# Side-chain substitutions in a minibinder for acireductone dioxygenase

The target is a bacterial acireductone dioxygenase.

Target sequence: MKGSRVNLKDAFEKVTFLEDRTPEHSLSGEGEDAFATLSEYRDGGVFIAHYEGKSEWERHPGDELVHVLEGQTTIFLLNGDDETLISLSAGELVVVPENVWHRFDTPSGVKVMTVTPQPTEHSIERPDN

Starting binder sequence: MTLFERLAEEASADLSPKKRKLHRKFAKRQFDLDLSANRRKFGDTGKIEEFTAQQRALFGSYAEQIAALN

Every structure here is computed, and every effect on binding is a prediction rather than a measurement.

## D34V and R40A

The first variant combines D34V and R40A in the binder's second helix, and it scores far below the starting design. Originally D34 rests against the target's P119, while R40 forms a salt bridge with the target's E40 and hydrogen bonds to the backbone of its R42 and G44. Alanine can make none of these polar links, and valine is a poorer fit for a helix. The variant has no reliable docked position, and either substitution could be responsible.

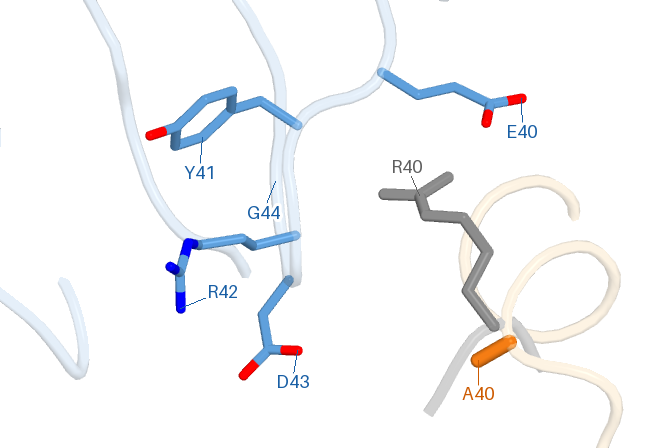
R40A, overlaid on the earlier design's pose near the target's E40, R42 and G44, with the old side chain gray, the new one orange and target residues blue. In every panel, a dashed line is a polar contact in that particular model; the text follows the consensus of the predictions, so the two can differ.

## K25S and R40Y

With K25S and R40Y, both in the second helix, the modelled interface deteriorates sharply. Serine is too short and uncharged to replace the salt bridge from the binder's K25 to the target's E32. Tyrosine has bulk, but lacks arginine's charge and its several hydrogen-bond donors. Two charge pairs are removed together, and no dependable complex emerges.

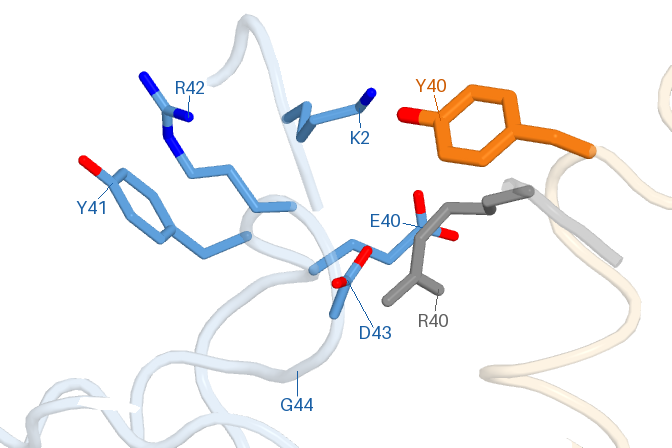
R40Y, overlaid on the earlier design's pose beside the target's K2 and E40 to G44.

## D34E and R40I

Pairing D34E with R40I also scores far below the start. Glutamate keeps the charge of the binder's D34 but carries it one carbon farther, next to the target's P119. Isoleucine offers only hydrocarbon to the target loop that R40 hydrogen bonds to. The binder's placement becomes uncertain, so the effect of the milder change cannot be read separately.

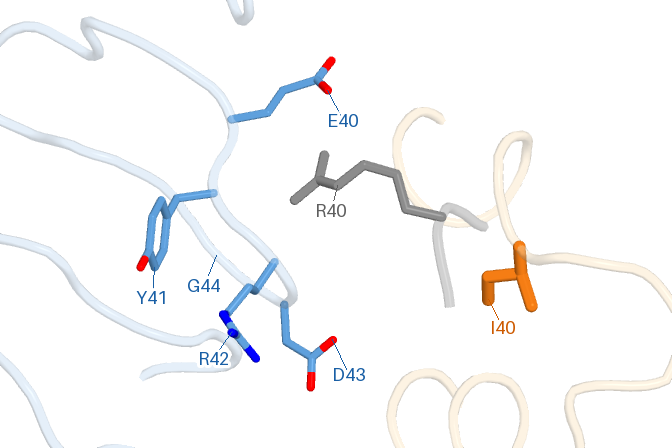
R40I, overlaid on the earlier design's pose alongside the target's E40 to G44.

## D34N and K41R

D34N and K41R together make the modelled interface much worse. Both look conservative: asparagine has nearly the shape of aspartate, and arginine keeps the charge with which the binder's K41, in the second helix, pairs with the target's D43. Yet the variant finds no convincing position even with R40 intact, which suggests sensitivity to small changes at one or both sites.

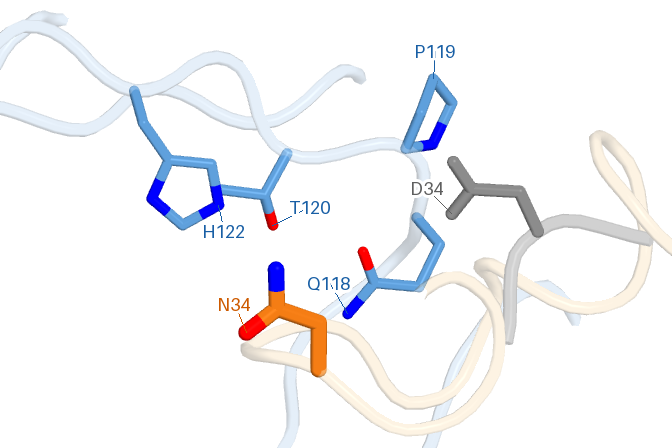
D34N, overlaid on the earlier design's pose near the target's Q118, P119, T120 and H122.

## D34M

On its own, D34M scores far below the starting design. Replacing the binder's aspartate beside the target's P119 is enough to leave the docking unresolved, although methionine might seem a natural partner for a proline ring. The short length and negative charge of aspartate may both matter, which would fit the valine, glutamate and asparagine variants too. Its one contact does not fully explain so large an effect.

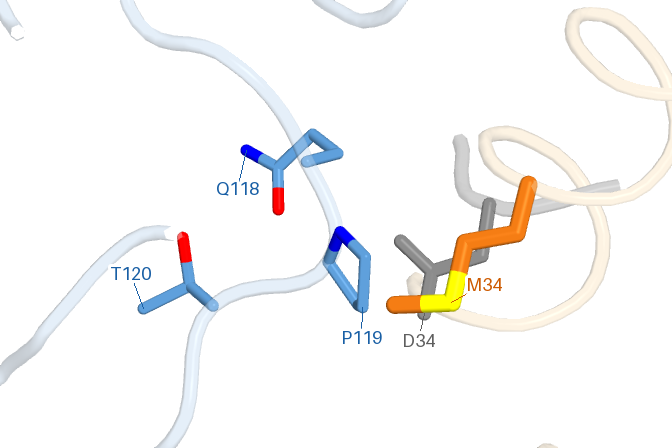
D34M next to the target's Q118, P119 and T120.

## K25I and Q65M

The modelled interface deteriorates severely with K25I and Q65M. In the binder's third helix, Q65 lies against the target's L27 and S123 and hydrogen bonds to the backbone of its H122 and I124. Methionine is similar in size but has no amide to make those bonds, while isoleucine at binder position 25 cannot pair with the target's E32. No trustworthy arrangement remains, and either loss could account for that.

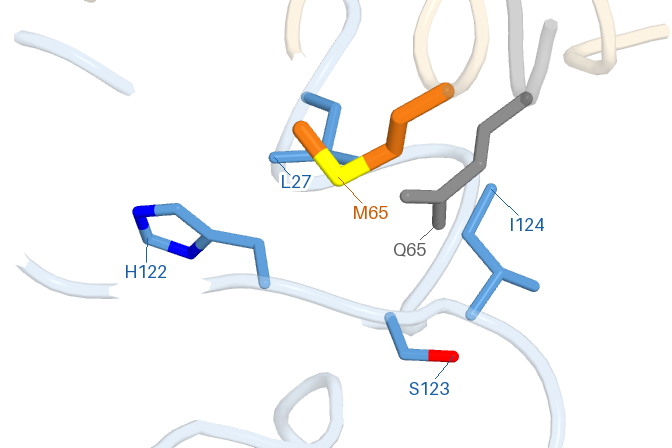
Q65M among the target's L27, H122, S123 and I124.

## R29N

R29N, in the second helix, scores above the starting design and becomes the best design so far. The binder's arginine forms a salt bridge with the target's E32, whereas the asparagine holds no lasting contact with the target. The contacts do not explain the gain. They do suggest that this salt bridge is dispensable, perhaps because the binder's K25 can pair with the same glutamate.

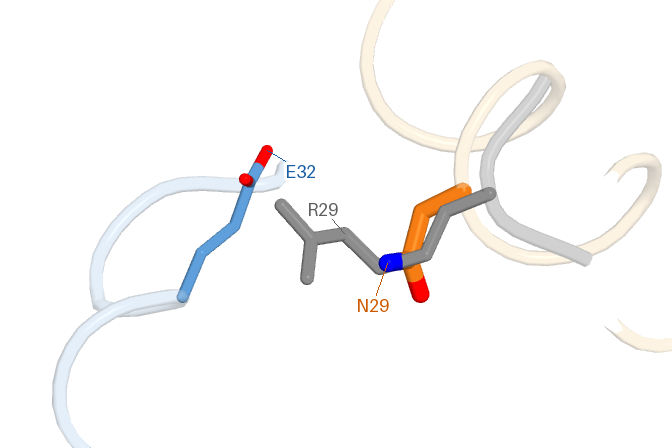
R29N near the target's E32.

## Q30E and N38H

Adding Q30E and N38H, both in the second helix, improves the modelled interface, and both are carried forward. Like the glutamine before it, the binder's E30 lies against the target's H122 and hydrogen bonds to it. A carboxylate is a good acceptor for a histidine ring's NH, so it may suit this partner better. Binder position 38 has no persistent target contact as either asparagine or histidine, while the binder's N29 gains a hydrogen bond to the target's E32. Q30E is the more direct explanation, but the pair is not separated.

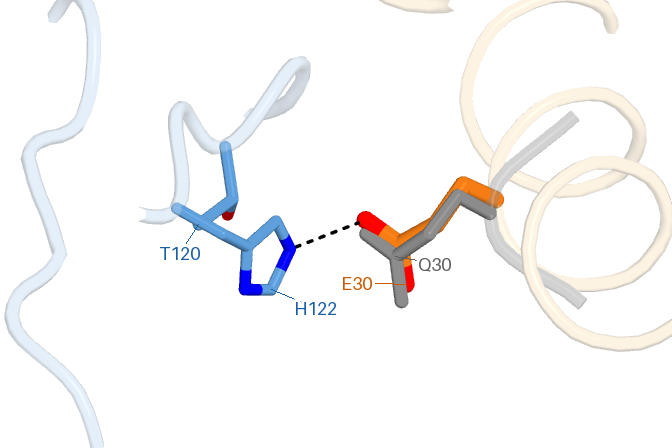
Q30E beside the target's T120 and H122.

## N29R and N70Q

A variant with N29R and N70Q scores about level with the best design so far, and neither is kept. The restored arginine only brushes the target's E32, to which the binder's N29 was hydrogen bonded. Position 70, at the binder's tail, makes no regular contact with either side chain, so little change is expected there.

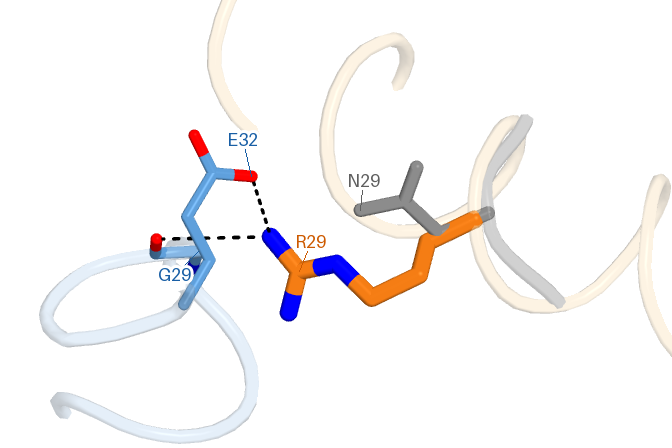
N29R near the target's G29 and E32.

## F26M and D34Q

F26M with D34Q scores far below the best design so far. From the second helix, the binder's F26 sets its ring against the target's S26, L27 and H122. Methionine remains hydrophobic but gives up that flat, rigid surface, and glutamine at binder position 34 is longer than aspartate and neutral. The complex is no longer reliably placed. Since a change at position 34 can do this alone, the variant says little about F26.

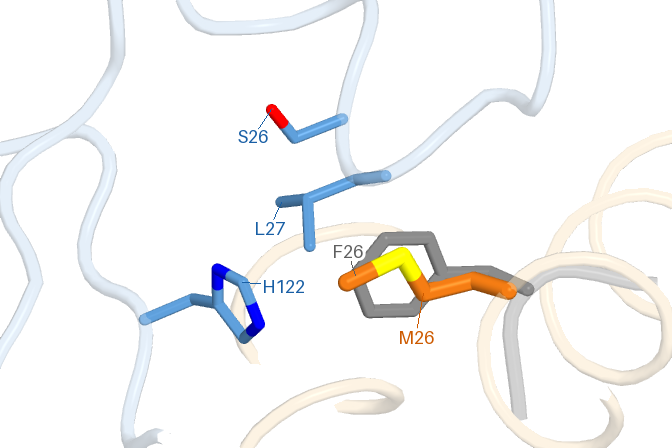
F26M facing the target's S26, L27 and H122.

## R40M and Q65D

Under R40M and Q65D, the modelled interface deteriorates drastically, leaving no settled binding geometry. Methionine cannot reproduce the hydrogen bonds from the binder's R40 to the backbone of the target's R42 and G44. Aspartate is shorter than the binder's Q65 and lacks its donor group, so it is unlikely to bridge the backbone of the target's H122 and I124. Two likely anchors are altered at once.

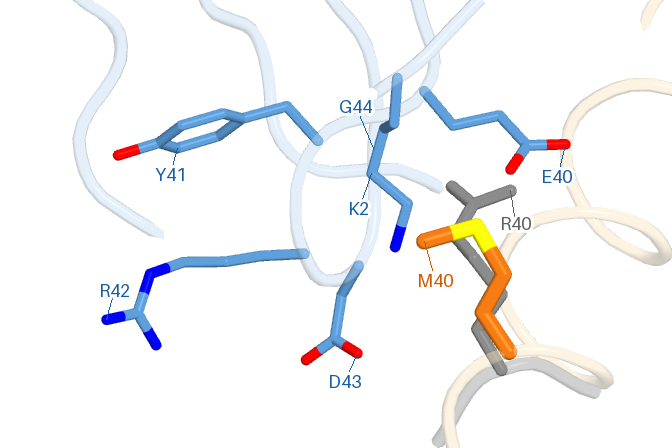
R40M near the target's K2 and E40 to G44.

## N29R

N29R alone leaves the modelled interface essentially as good as before, and it is not adopted. The binder's hydrogen bond from N29 to the target's E32 gives way to a glancing contact with the target's F35. Asparagine's earlier advantage is not seen in this background, so position 29 appears to tolerate either residue.

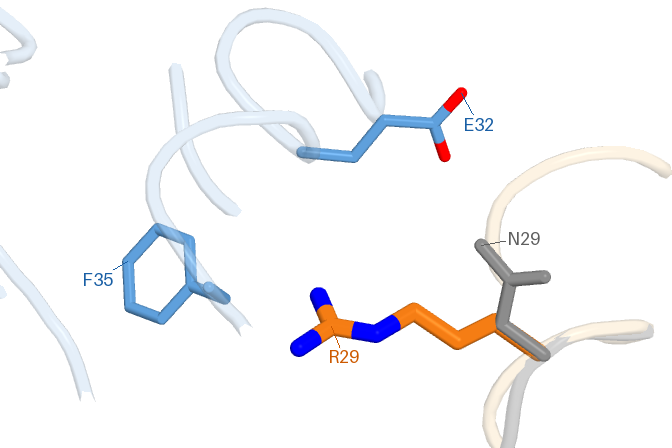
N29R near the target's E32 and F35.

## S61A and Y62L

The third-helix pair S61A and Y62L scores far below the best design so far. The binder's S61 only grazes the target's H122, and its Y62 lightly touches the target's L27, T120 and H122. The substitutions remove two hydroxyl groups and an aromatic ring, and the docking becomes uncertain. Such faint contacts do not account for the loss, though these residues may help support the binder's own helices.

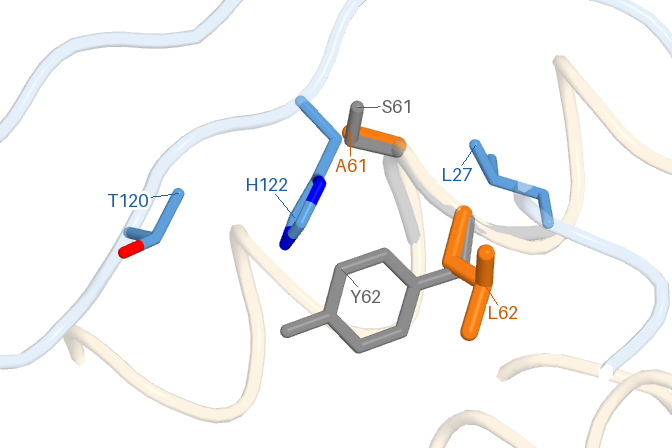
Y62L and S61A, overlaid on the earlier design's pose near the target's L27, T120 and H122.

## Q65Y

Q65Y by itself causes the modelled interface to deteriorate greatly, with no credible placement of the binder. A glutamine amide can both donate and accept hydrogen bonds, which suits the backbone of the target's H122 and I124. Tyrosine's bulky ring puts its polar group somewhere quite different. Together with the methionine and aspartate variants, this suggests that the site needs an amide at glutamine's reach.

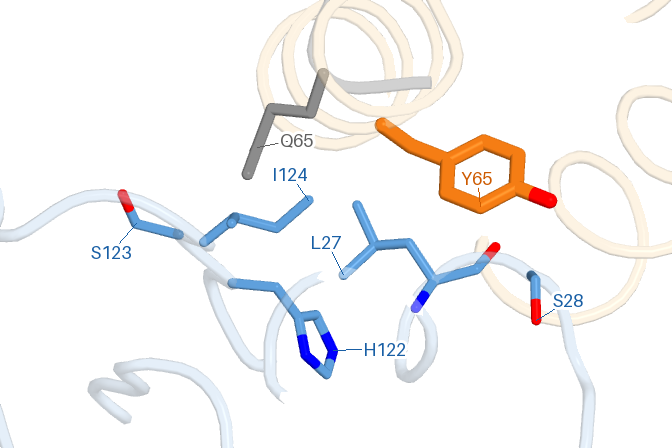
Q65Y, overlaid on the earlier design's pose by the target's L27, S28 and H122 to I124.

## K41Y

The K41Y variant scores well below the best design so far, a large drop. By now the binder's K41 makes only marginal contact with the target's D43. Tyrosine lies against both R42 and D43 of the target, while the binder's N29 loses its hydrogen bond to the target's E32. More contact is evidently not enough. Losing a positive charge near an acidic residue may contribute, although the earlier arginine variant, which also carried D34N, kept that charge and fared badly too.

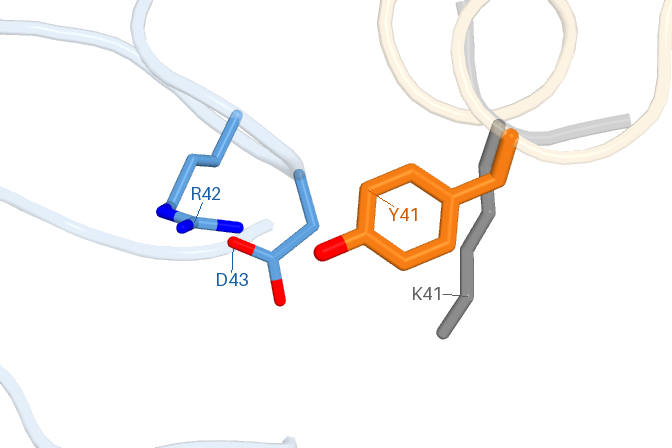
K41Y beside the target's R42 and D43.

## K25H and L69A

Combining K25H and L69A makes the modelled interface deteriorate markedly. The binder's K25 only skims the target's G29 and E32, whereas histidine meets E32 and hydrogen bonds to it. Near the binder's C-terminus, L69 rests on the target's E24, but alanine makes just slight contact with the target's E24 and I124. The new hydrogen bond may fail to offset the lost leucine surface, the lost lysine charge, or both.

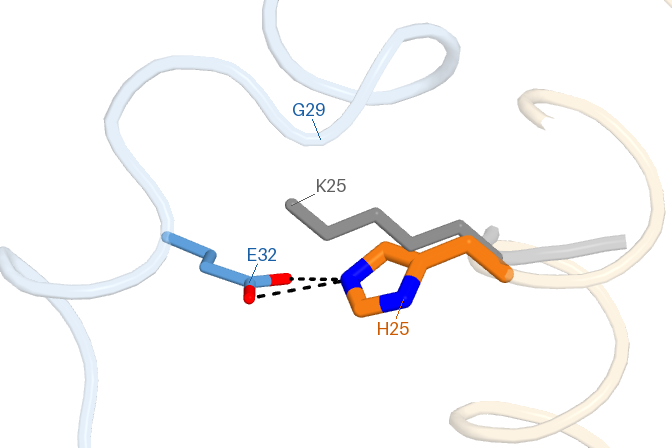
K25H near the target's G29 and E32.

## R40N and L58T

R40N with L58T falls far below the best design so far. At binder position 40, asparagine still touches the target's E40 and hydrogen bonds to the backbone of its R42. It gains a hydrogen bond to the target's K2 but loses the one to G44, which the binder's A37 now contacts. In the third helix, the binder's L58 covers the target's P119 and E121, and the smaller threonine keeps neither contact. The cost plausibly comes from lost hydrophobic contact, an incomplete substitute for arginine, or both.

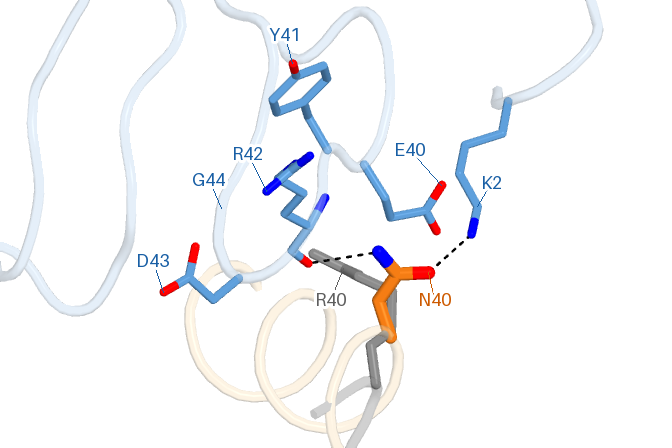
R40N beside the target's K2 and E40 to G44.

## L22A and N29R

With L22A and N29R the modelled interface improves, and this variant becomes the best design so far. In the binder's second helix, alanine keeps leucine's contact with the target's S28. The binder's R29 gives up asparagine's hydrogen bond and only brushes the target's E32 and F35, while its K25 gains a hydrogen bond to the backbone of the target's G29. Because N29R alone makes no real difference, L22A is the likelier source of the gain. A smaller side chain may let this end of the helix settle closer to the target.

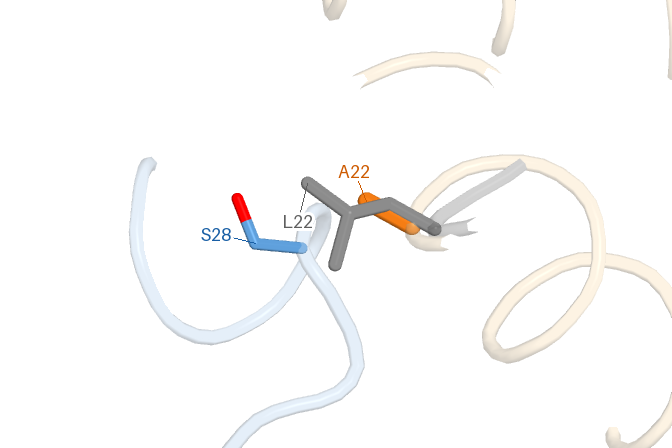
L22A next to the target's S28.

## E30S

E30S scores below the best design so far and is not kept. The binder's E30 touches and hydrogen bonds to the target's H122, whereas serine, probably too short, has no steady partner. The binder's Y62 now contacts the target's H122 and hydrogen bonds to the backbone of its T120, but the binder's L58 loses contact with the target's P119. This rearrangement apparently does not make up for the missing glutamate.

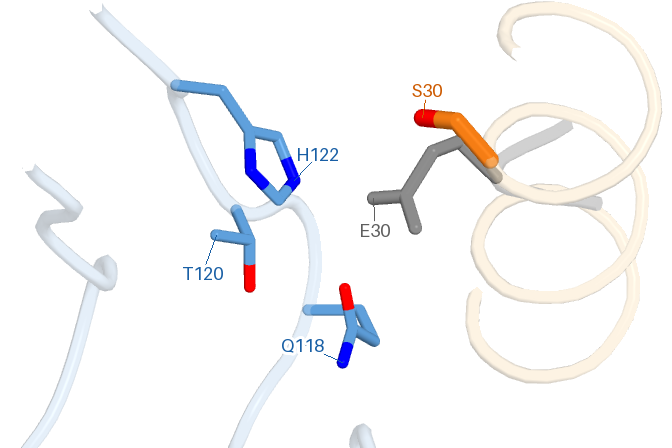
E30S near the target's Q118, T120 and H122.

## The resulting design

The best design overall is the L22A and N29R variant. It differs from the start by L22A, Q30E and N38H, with position 29 back to arginine. It scores far above the starting design, and its interface is predicted with confidence.

Final binder sequence: MTLFERLAEEASADLSPKKRKAHRKFAKREFDLDLSAHRRKFGDTGKIEEFTAQQRALFGSYAEQIAALN

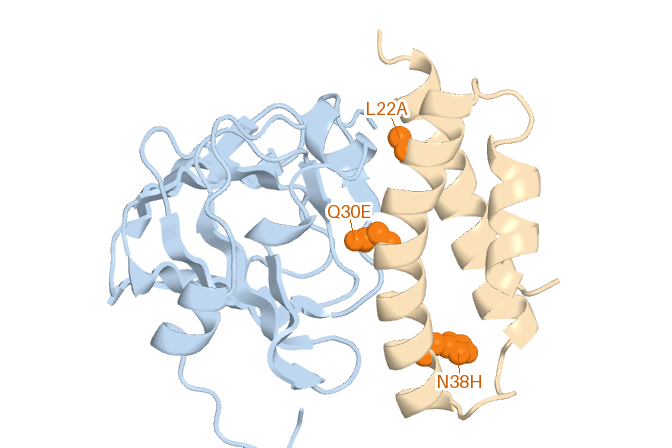
The whole final complex, with the target pale blue, the binder pale orange and the side chains that differ from the start as orange spheres.

## What this target wants from a binder

The predictions favor precisely placed polar side chains along the target's stretch from P119 to I124. On the binder, these are a short acidic D34 beside the proline, a glutamate at position 30 that reaches the histidine, and Q65 to hydrogen bond with the backbone. Single substitutions support all three. R40, bonded to the backbone of the target's R42 and G44, looks like another anchor, although it is only ever changed in pairs.

The models also favor a small residue at binder position 22, facing the target's S28, and lysine at position 41. On evidence from paired changes, they favor keeping the binder's K25 near the target's E32, its S61 and Y62 in the third helix, and the hydrophobic surfaces of its F26, L58 and L69. The binder's L33, A37 and Q54 also contact the target but are untested. Position 29 accepts arginine or asparagine, and position 70 appears tolerant.

The predictions disfavor replacing the polar anchors with hydrophobic or aromatic side chains, and shortening residues that must reach a partner. An added contact or an extra salt bridge does not by itself mean stronger predicted binding.